Antibody replacements against the sulfurtransferase GlpE

What is the target? It is thiosulfate sulfurtransferase GlpE from Cloacibacterium, an enzyme that transfers sulfur from thiosulfate to an acceptor; the sequence shown may be one domain of it.

Target sequence: MKSICPNTFQTMINETIQLVDVRERYEFELYKMGLPIVENIPFSEIEELWSHFDADKKIVLVCNNSVRSKSVAKYLEDRDFNQIYYLEGGLVKWQQNDLPLLGNPPEIISHSLSITGECSN

What binds it? An antibody Fv, made of a heavy-chain and a light-chain variable domain, each numbered sequentially from its first residue.

Starting design: VH: EVQLVESGGGLVQPGGSLRLSCAASGFDLDDDIIHWVRQAPGKGLEWVAVVDDDEIFKNYADSVKGRFTISADTSKNTAYLQMNSLRAEDTAVYYCSREQYTVKELRNYWGQGTLVTVSS VL: DIQMTQSPSSLSASVGDRVTITCRASQDIGDQLAWYQQKPGKAPKLLIYSASKLQSGVPSRFSGSRSGTDFTLTISSLQPEDFATYYCQQDDDGINPWTFGQGTKVEIK

Where is the site? It combines helical residues, among them Phe43, Ile46, Glu47, Val67, Lys70, Val72, Lys74, Tyr75 and Arg79, with loop residues Asn64 to Ser66 and His111 to Thr116. Nonpolar patches therefore lie beside both positive and negative charges. Residues named without a chain belong to the target. All structures and binding outcomes here are computed predictions; none has been measured.

Each step starts from the running best, which at first is the starting design.

1. Problem: Heavy-chain Val103 packs against Phe43, Ile46, Glu47, Val72 and Tyr75, while the backbone of heavy-chain Lys58 pairs with that of Ser114. How would you characterise the impact of valine 103 to tyrosine with lysine 58 to tyrosine on the bound state? Solution: It is predicted to be strongly destabilised, so the running best stays. Tyr103 keeps only Glu47 and Tyr75, and Tyr58 loses the backbone pairing. Tyrosine may be too bulky for valine's place, though the two replacements are not separated.

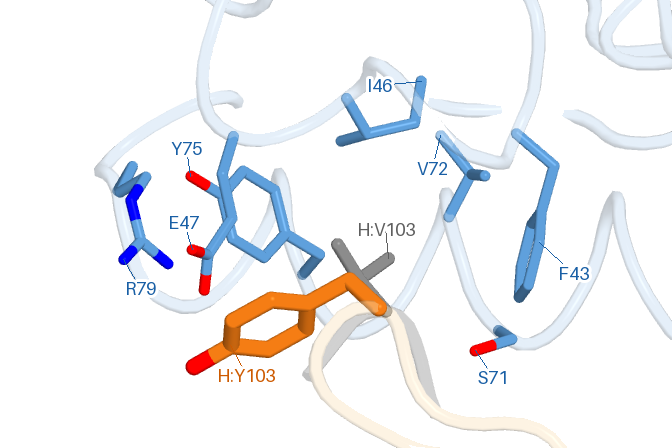
Close-up of heavy-chain valine 103 to tyrosine, old side chain gray, new one orange, with target residues including Phe43, Ile46, Val72 and Tyr75 in blue. Dashes in these pictures mark polar contacts in a single prediction; the text counts only contacts that most of the models share.

2. Problem: Heavy-chain Asp31 forms salt bridges with Lys70 and Lys74. Heavy-chain Lys104 packs against Glu47 but sits near the like charge of Arg79. Is complex formation favoured or disfavoured by aspartate 31 to asparagine with lysine 104 to glutamate? Solution: Favoured, by a plain predicted margin; both replacements enter the running best. The Asn31 side chain hydrogen-bonds to Ser71 and the backbone of Val67, and Glu104 packs against Tyr75. Removing a positive charge near Arg79 probably eases repulsion, but the pair shares the credit.

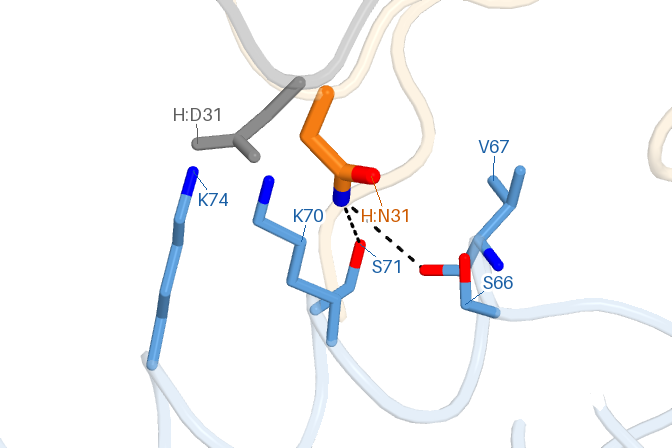
Close-up of heavy-chain aspartate 31 to asparagine, with target Ser66, Val67, Lys70, Ser71 and Lys74.

3. Problem: Heavy-chain Tyr101 packs against Phe43 and hydrogen-bonds to Ser71 through its backbone; heavy-chain Glu104 packs against Tyr75; light-chain Asn96 has no steady contact. Where does the variant with tyrosine 101 to serine, glutamate 104 to valine and light-chain asparagine 96 to aspartate land relative to the running best? Solution: Far below it, by prediction, and the running best stays. Ser101 keeps both listed contacts, Val104 moves from Tyr75 to Glu47, and Asp96 still finds no partner. Serine offers much less nonpolar surface than tyrosine, a possible part of the cause.

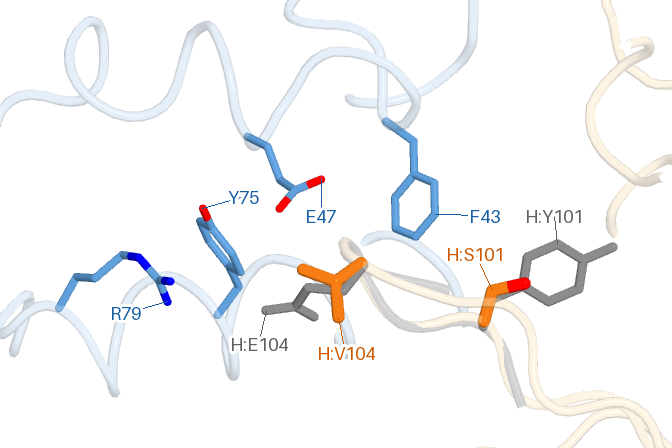
Close-up of heavy-chain tyrosine 101 to serine and glutamate 104 to valine, with target Phe43, Glu47, Tyr75 and Arg79.

4. Problem: Heavy-chain Ile33 packs against Val67, and heavy-chain Tyr101 holds Phe43 and Ser71 as before. If we make isoleucine 33 to tryptophan and tyrosine 101 to isoleucine, do we lose affinity? Solution: No, predicted affinity is kept, and the running best stays. Trp33 adds Asn65 to Val67, while Ile101 retains both of tyrosine's contacts. Isoleucine is still a sizeable nonpolar group, which probably suits Phe43.

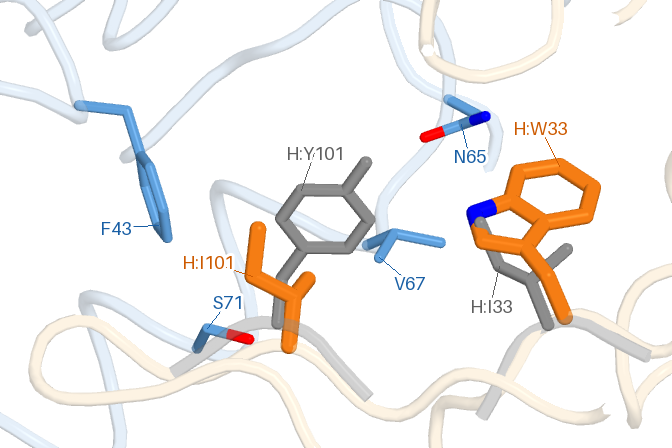
Close-up of heavy-chain tyrosine 101 to isoleucine and isoleucine 33 to tryptophan, with target Phe43, Asn65, Val67 and Ser71.

5. Problem: Heavy-chain Val103 packs against Ile46, Glu47, Val72 and Tyr75; light-chain Ile95 packs against Asn64 and Val92; heavy-chain Glu55 has no steady contact. How would you characterise the impact of valine 103 to proline, light-chain isoleucine 95 to threonine and glutamate 55 to aspartate on the bound state? Solution: It is predicted to be essentially unaltered, so the running best stays. Pro103 packs against Phe43, Ile46 and Tyr75, Thr95 hydrogen-bonds to Asn64, and Asp55 remains without a steady contact. Proline, like valine, is compact and nonpolar, which may be why it is tolerated.

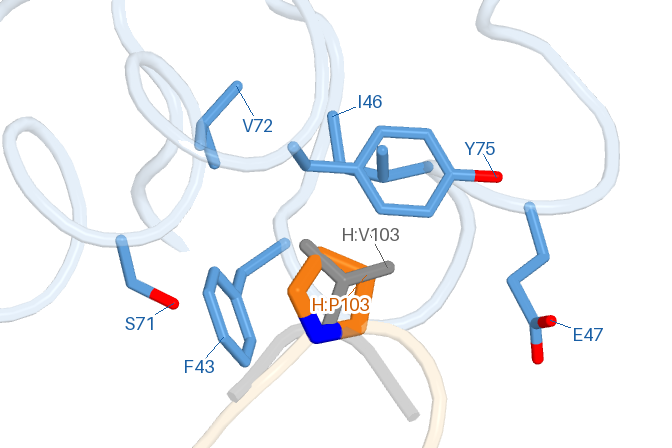
Close-up of heavy-chain valine 103 to proline, with target Phe43, Ile46, Glu47, Ser71, Val72 and Tyr75.

6. Problem: Heavy-chain Asn31 bonds to Val67 and Ser71 and packs against Lys70. Light-chain Asp28 packs against Tyr26, and light-chain Asp93 forms a salt bridge with Arg68. Is complex formation favoured or disfavoured by asparagine 31 to tryptophan, light-chain aspartate 28 to histidine and light-chain aspartate 93 to leucine? Solution: Neither; predicted formation is about the same, and the running best stays. Trp31 packs against Lys70 and Lys74, His28 keeps Tyr26, and Leu93 packs against Val67 and Arg68 without the salt bridge. A new salt bridge between heavy-chain Asp53 and Lys70 may offset that loss.

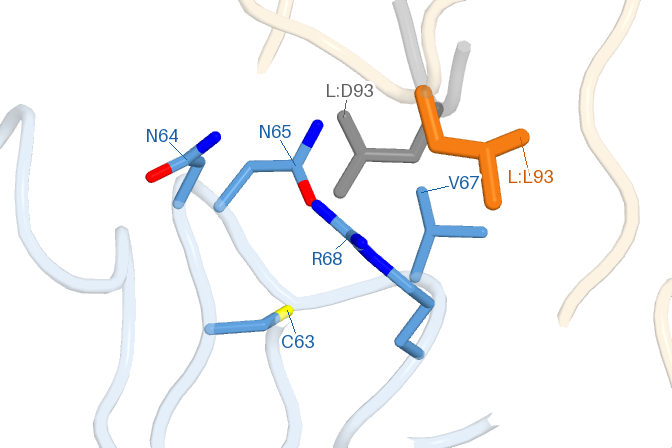
Close-up of light-chain aspartate 93 to leucine, with target Cys63, Asn64, Asn65, Val67 and Arg68.

7. Problem: Light-chain Asp93 still pairs with Arg68 and also touches Asn65 and Val67, while light-chain Ile95 packs against Asn64 and Val92. Where does the variant with light-chain aspartate 93 to asparagine and isoleucine 95 to threonine land relative to the running best? Solution: On par, by prediction, and the running best stays. Asn93 packs only against Arg68, and Thr95 only against Ile108. The contacts look thinner and do not explain why nothing is lost.

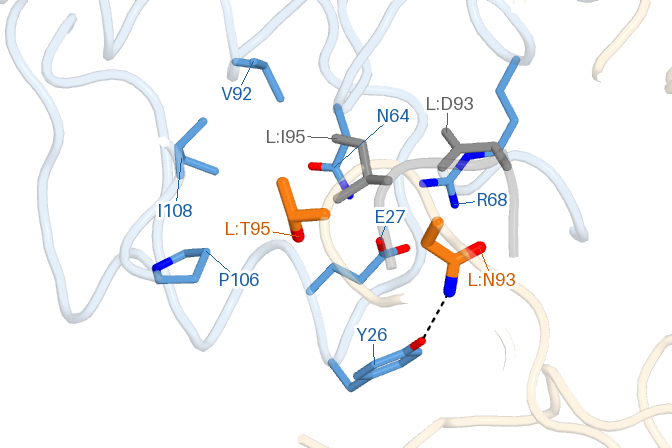
Close-up of light-chain isoleucine 95 to threonine and aspartate 93 to asparagine, with target residues including Asn64, Arg68, Val92 and Ile108.

8. Problem: Heavy-chain Asn31 holds Val67, Lys70 and Ser71; heavy-chain Val103 fills its nonpolar patch; heavy-chain Glu104 packs against Tyr75. If we make asparagine 31 to serine, valine 103 to alanine and glutamate 104 to histidine, do we lose affinity? Solution: Yes, predicted affinity falls sharply, and the running best stays. Ser31 only grazes Lys74, Ala103 keeps just Tyr75, and His104 hydrogen-bonds to Glu47. Alanine is probably too small to fill valine's place, though three replacements share the result.

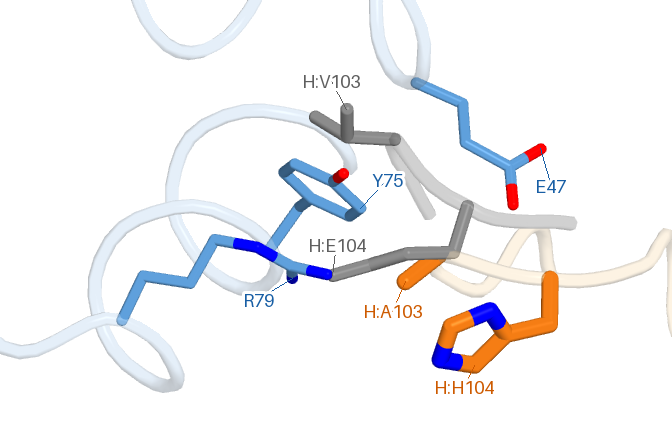
Close-up of heavy-chain valine 103 to alanine and glutamate 104 to histidine, the old binder laid onto the new pose, with target Glu47, Tyr75 and Arg79.

9. Problem: Heavy-chain Ile56 lightly touches Glu88 and Gly89, heavy-chain Phe57 grazes Asn65, and heavy-chain Glu104 packs against Tyr75. How would you characterise the impact of isoleucine 56 to leucine, phenylalanine 57 to asparagine and glutamate 104 to isoleucine on the bound state? Solution: It is predicted to be plainly destabilised, so the running best stays. Leu56 packs against Glu88, Asn57 makes only slight contacts with Asn65 and Val92, and Ile104 merely brushes Glu47. Losing the packing on Tyr75 may contribute.

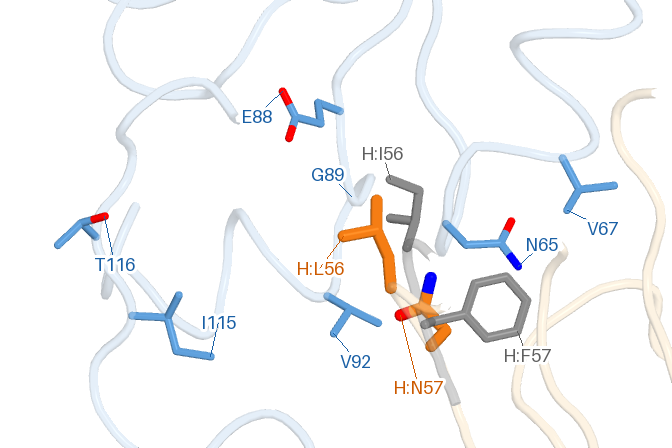
Close-up of heavy-chain isoleucine 56 to leucine and phenylalanine 57 to asparagine, with target residues including Asn65, Glu88, Val92 and Thr116.

10. Problem: Heavy-chain Asn59 has no steady contact, and heavy-chain Glu104 packs against Tyr75. Is complex formation favoured or disfavoured by asparagine 59 to tyrosine with glutamate 104 to phenylalanine? Solution: Neither; predicted formation is about the same, and the running best stays. Tyr59 packs against Leu113, and Phe104 against Glu47 and Tyr75. Phenylalanine's large aromatic surface may make up for the lost charge.

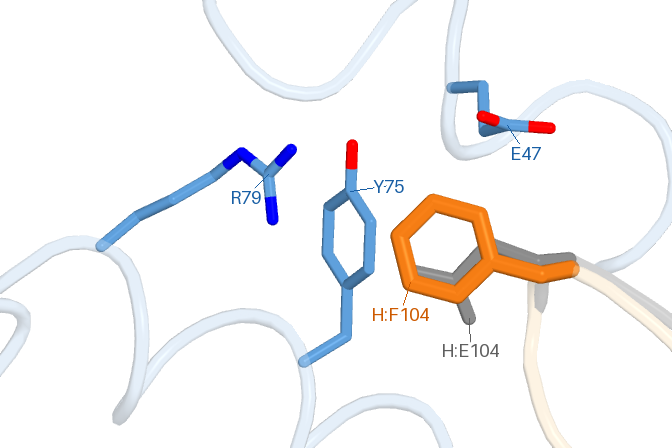
Close-up of heavy-chain glutamate 104 to phenylalanine, with target Glu47, Tyr75 and Arg79.

11. Problem: Heavy-chain Lys58 lightly touches Leu113, and heavy-chain Tyr101 holds Phe43 and Ser71. Where does the variant with lysine 58 to phenylalanine and tyrosine 101 to phenylalanine land relative to the running best? Solution: About on par, by prediction, and the running best stays. Phe58 only grazes Ser112; Phe101 packs against Val67 instead of Phe43 and keeps its backbone bond to Ser71. Phenylalanine is tyrosine without the hydroxyl, so that group seems to matter little.

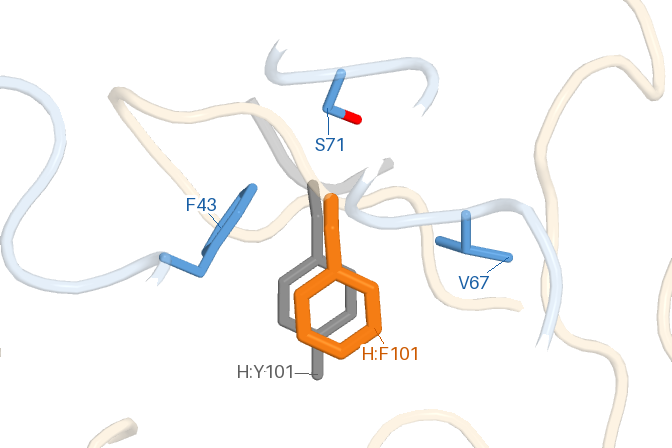
Close-up of heavy-chain tyrosine 101 to phenylalanine, with target Phe43, Val67 and Ser71.

12. Problem: Heavy-chain Ile56 and Phe57 make only slight contacts, with Glu88 and Gly89 and with Asn65, while heavy-chain Tyr101 holds Phe43 and Ser71. If we make isoleucine 56 to threonine, phenylalanine 57 to methionine and tyrosine 101 to isoleucine, do we lose affinity? Solution: No, we plainly gain it, by prediction, and all three replacements join the running best. The pose shifts: Thr56 pairs backbone to backbone with Thr116, Met57 packs against Leu113, and Ile101 keeps its contacts. Heavy-chain Asp53 also gains a salt bridge with Lys70. Methionine's nonpolar side chain probably suits Leu113, but the credit is shared.

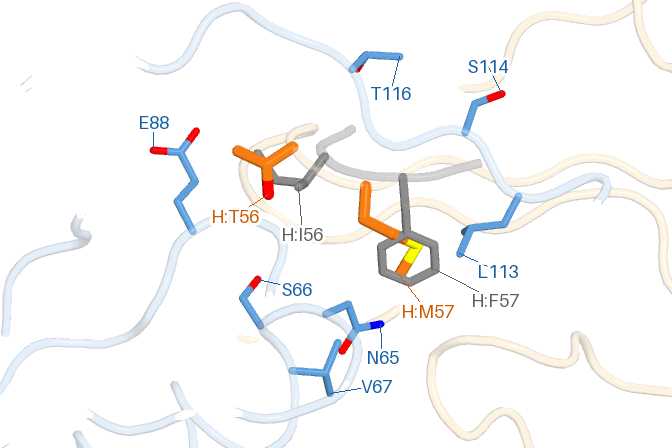
Close-up of heavy-chain isoleucine 56 to threonine and phenylalanine 57 to methionine, with target residues including Asn65, Glu88, Leu113 and Thr116.

13. Problem: Heavy-chain Asp30 lightly touches Lys74, heavy-chain Val103 packs against Phe43, Ile46, Glu47, Val72 and Tyr75, and light-chain Asn96 grazes His111. How would you characterise the impact of aspartate 30 to tyrosine, valine 103 to isoleucine and light-chain asparagine 96 to glycine on the bound state? Solution: It is predicted to be plainly destabilised, so the running best stays. Ile103 keeps all five contacts, Tyr30 only brushes Met1 and Lys70, and Gly96 touches nothing steadily. The pose shifts and Met57 loses Leu113. Removing a negative charge near Lys74 may also hurt.

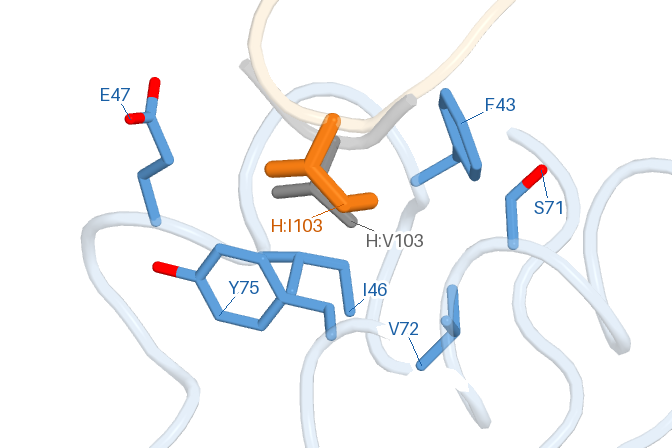
Close-up of heavy-chain valine 103 to isoleucine, with target Phe43, Ile46, Glu47, Ser71, Val72 and Tyr75.

14. Problem: Heavy-chain Thr56 pairs with the backbone of Thr116. Light-chain Asp93 bonds through its backbone to Asn64 and Arg68 but lies near the like charge of Glu27. Is complex formation favoured or disfavoured by threonine 56 to methionine with light-chain aspartate 93 to glutamine? Solution: Neither; predicted formation is about the same, and the running best stays. Met56 makes only slight contacts, Gln93 packs against Arg68, and the Asp53 salt bridge with Lys70 disappears. Relief from repulsion near Glu27 may balance these losses.

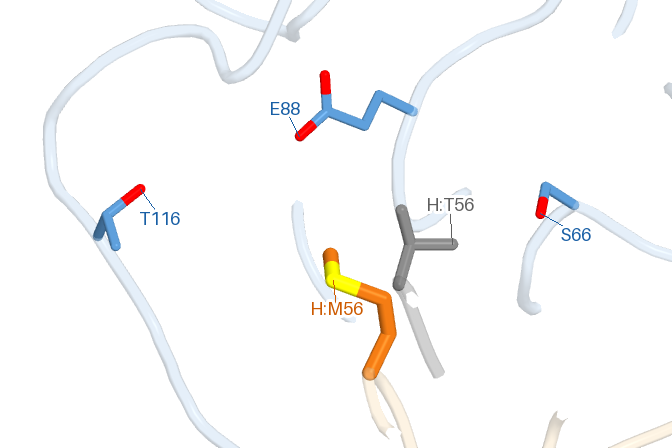
Close-up of heavy-chain threonine 56 to methionine, with target Ser66, Glu88 and Thr116.

15. Problem: The heavy-chain Asn59 side chain bonds to the backbone of Leu113. Heavy-chain Glu104 packs against Glu47 and Tyr75 and forms a salt bridge with Arg79. Light-chain Ile95 packs against Asn64, Pro106 and His111. Where does the variant with asparagine 59 to glutamine, glutamate 104 to aspartate and light-chain isoleucine 95 to threonine land relative to the running best? Solution: Far below it, by prediction, and the running best stays. Gln59 packs against Ser112, Thr95 keeps only Asn64, and Asp104 is left near the like charge of Glu47. Aspartate's shorter side chain may fail to reach Arg79, though the replacements are not separated.

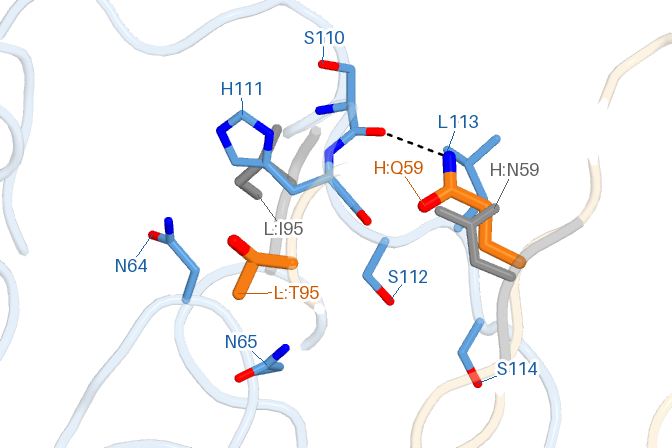
Close-up of light-chain isoleucine 95 to threonine and heavy-chain asparagine 59 to glutamine, with target residues including Asn64, His111, Ser112 and Leu113.

16. Problem: Heavy-chain Val103 again holds its five target residues, and light-chain Gly30 grazes Tyr26. If we make valine 103 to lysine and light-chain glycine 30 to isoleucine, do we lose affinity? Solution: Yes, predicted affinity falls sharply, and the running best stays. The modelling finds no bound arrangement it can trust, so no new contacts can be read for Lys103 or Ile30. A charged lysine is probably a poor match for valine's largely nonpolar surroundings.

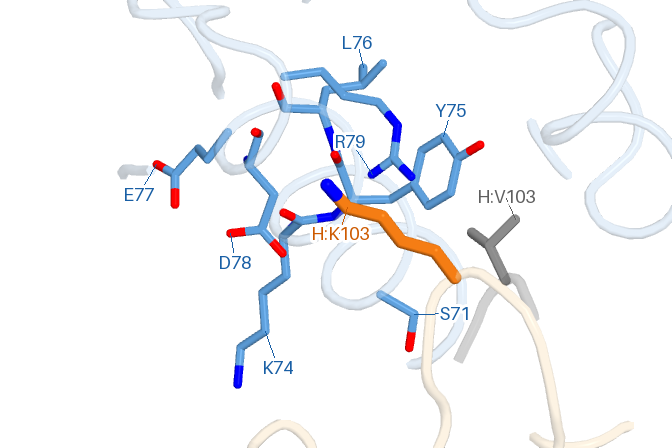
Close-up of heavy-chain valine 103 to lysine, the variant laid onto the earlier design's pose, with target residues including Ser71, Lys74, Tyr75 and Arg79.

Which design is best overall? It is the one from step 12, predicted to be far better than the start. It carries five heavy-chain replacements: aspartate 31 to asparagine, isoleucine 56 to threonine, phenylalanine 57 to methionine, tyrosine 101 to isoleucine and lysine 104 to glutamate.

Final design: VH: EVQLVESGGGLVQPGGSLRLSCAASGFDLDNDIIHWVRQAPGKGLEWVAVVDDDETMKNYADSVKGRFTISADTSKNTAYLQMNSLRAEDTAVYYCSREQITVEELRNYWGQGTLVTVSS VL: DIQMTQSPSSLSASVGDRVTITCRASQDIGDQLAWYQQKPGKAPKLLIYSASKLQSGVPSRFSGSRSGTDFTLTISSLQPEDFATYYCQQDDDGINPWTFGQGTKVEIK

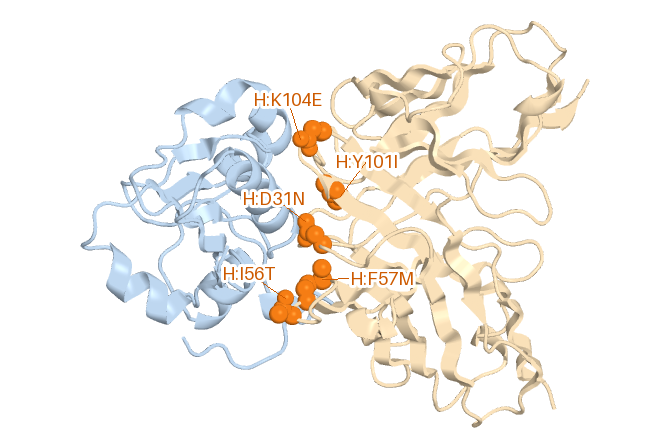
The whole final complex, target pale blue and binder pale orange, with the side chains that differ from the start as orange spheres.

What does this target want from a binder? The predictions favor a compact, nonpolar residue at heavy-chain 103, against Phe43, Ile46, Val72 and Tyr75. Valine serves best and proline is tolerated; tyrosine, alanine and lysine all appear in steps that fall sharply. At heavy-chain 104 they favor glutamate, which packs against Tyr75 and can pair with Arg79. Phenylalanine also holds Tyr75 and is tolerated, whereas valine, histidine, isoleucine and aspartate all lose that contact in steps that fall. Heavy-chain 101 accepts isoleucine, tyrosine or phenylalanine, and serine looks risky.

What about the rest? Heavy-chain Asn31 suits the stretch from Val67 to Lys74; tryptophan is tolerated, while serine appears in a failing combination. Heavy-chain Asp53 and Asp54 pair with Lys70 in the final model, so acids there look worth keeping, though neither was varied. Heavy-chain Thr56 and Met57 arrive together in a gain, with methionine against Leu113; asparagine at 57 appears only in a losing step. Light-chain 93 tolerates leucine, asparagine and glutamine. Light-chain 95 accepts threonine in two steps, but a third containing it falls sharply. Most of these replacements were tested in combination, so each single-residue lesson remains tentative.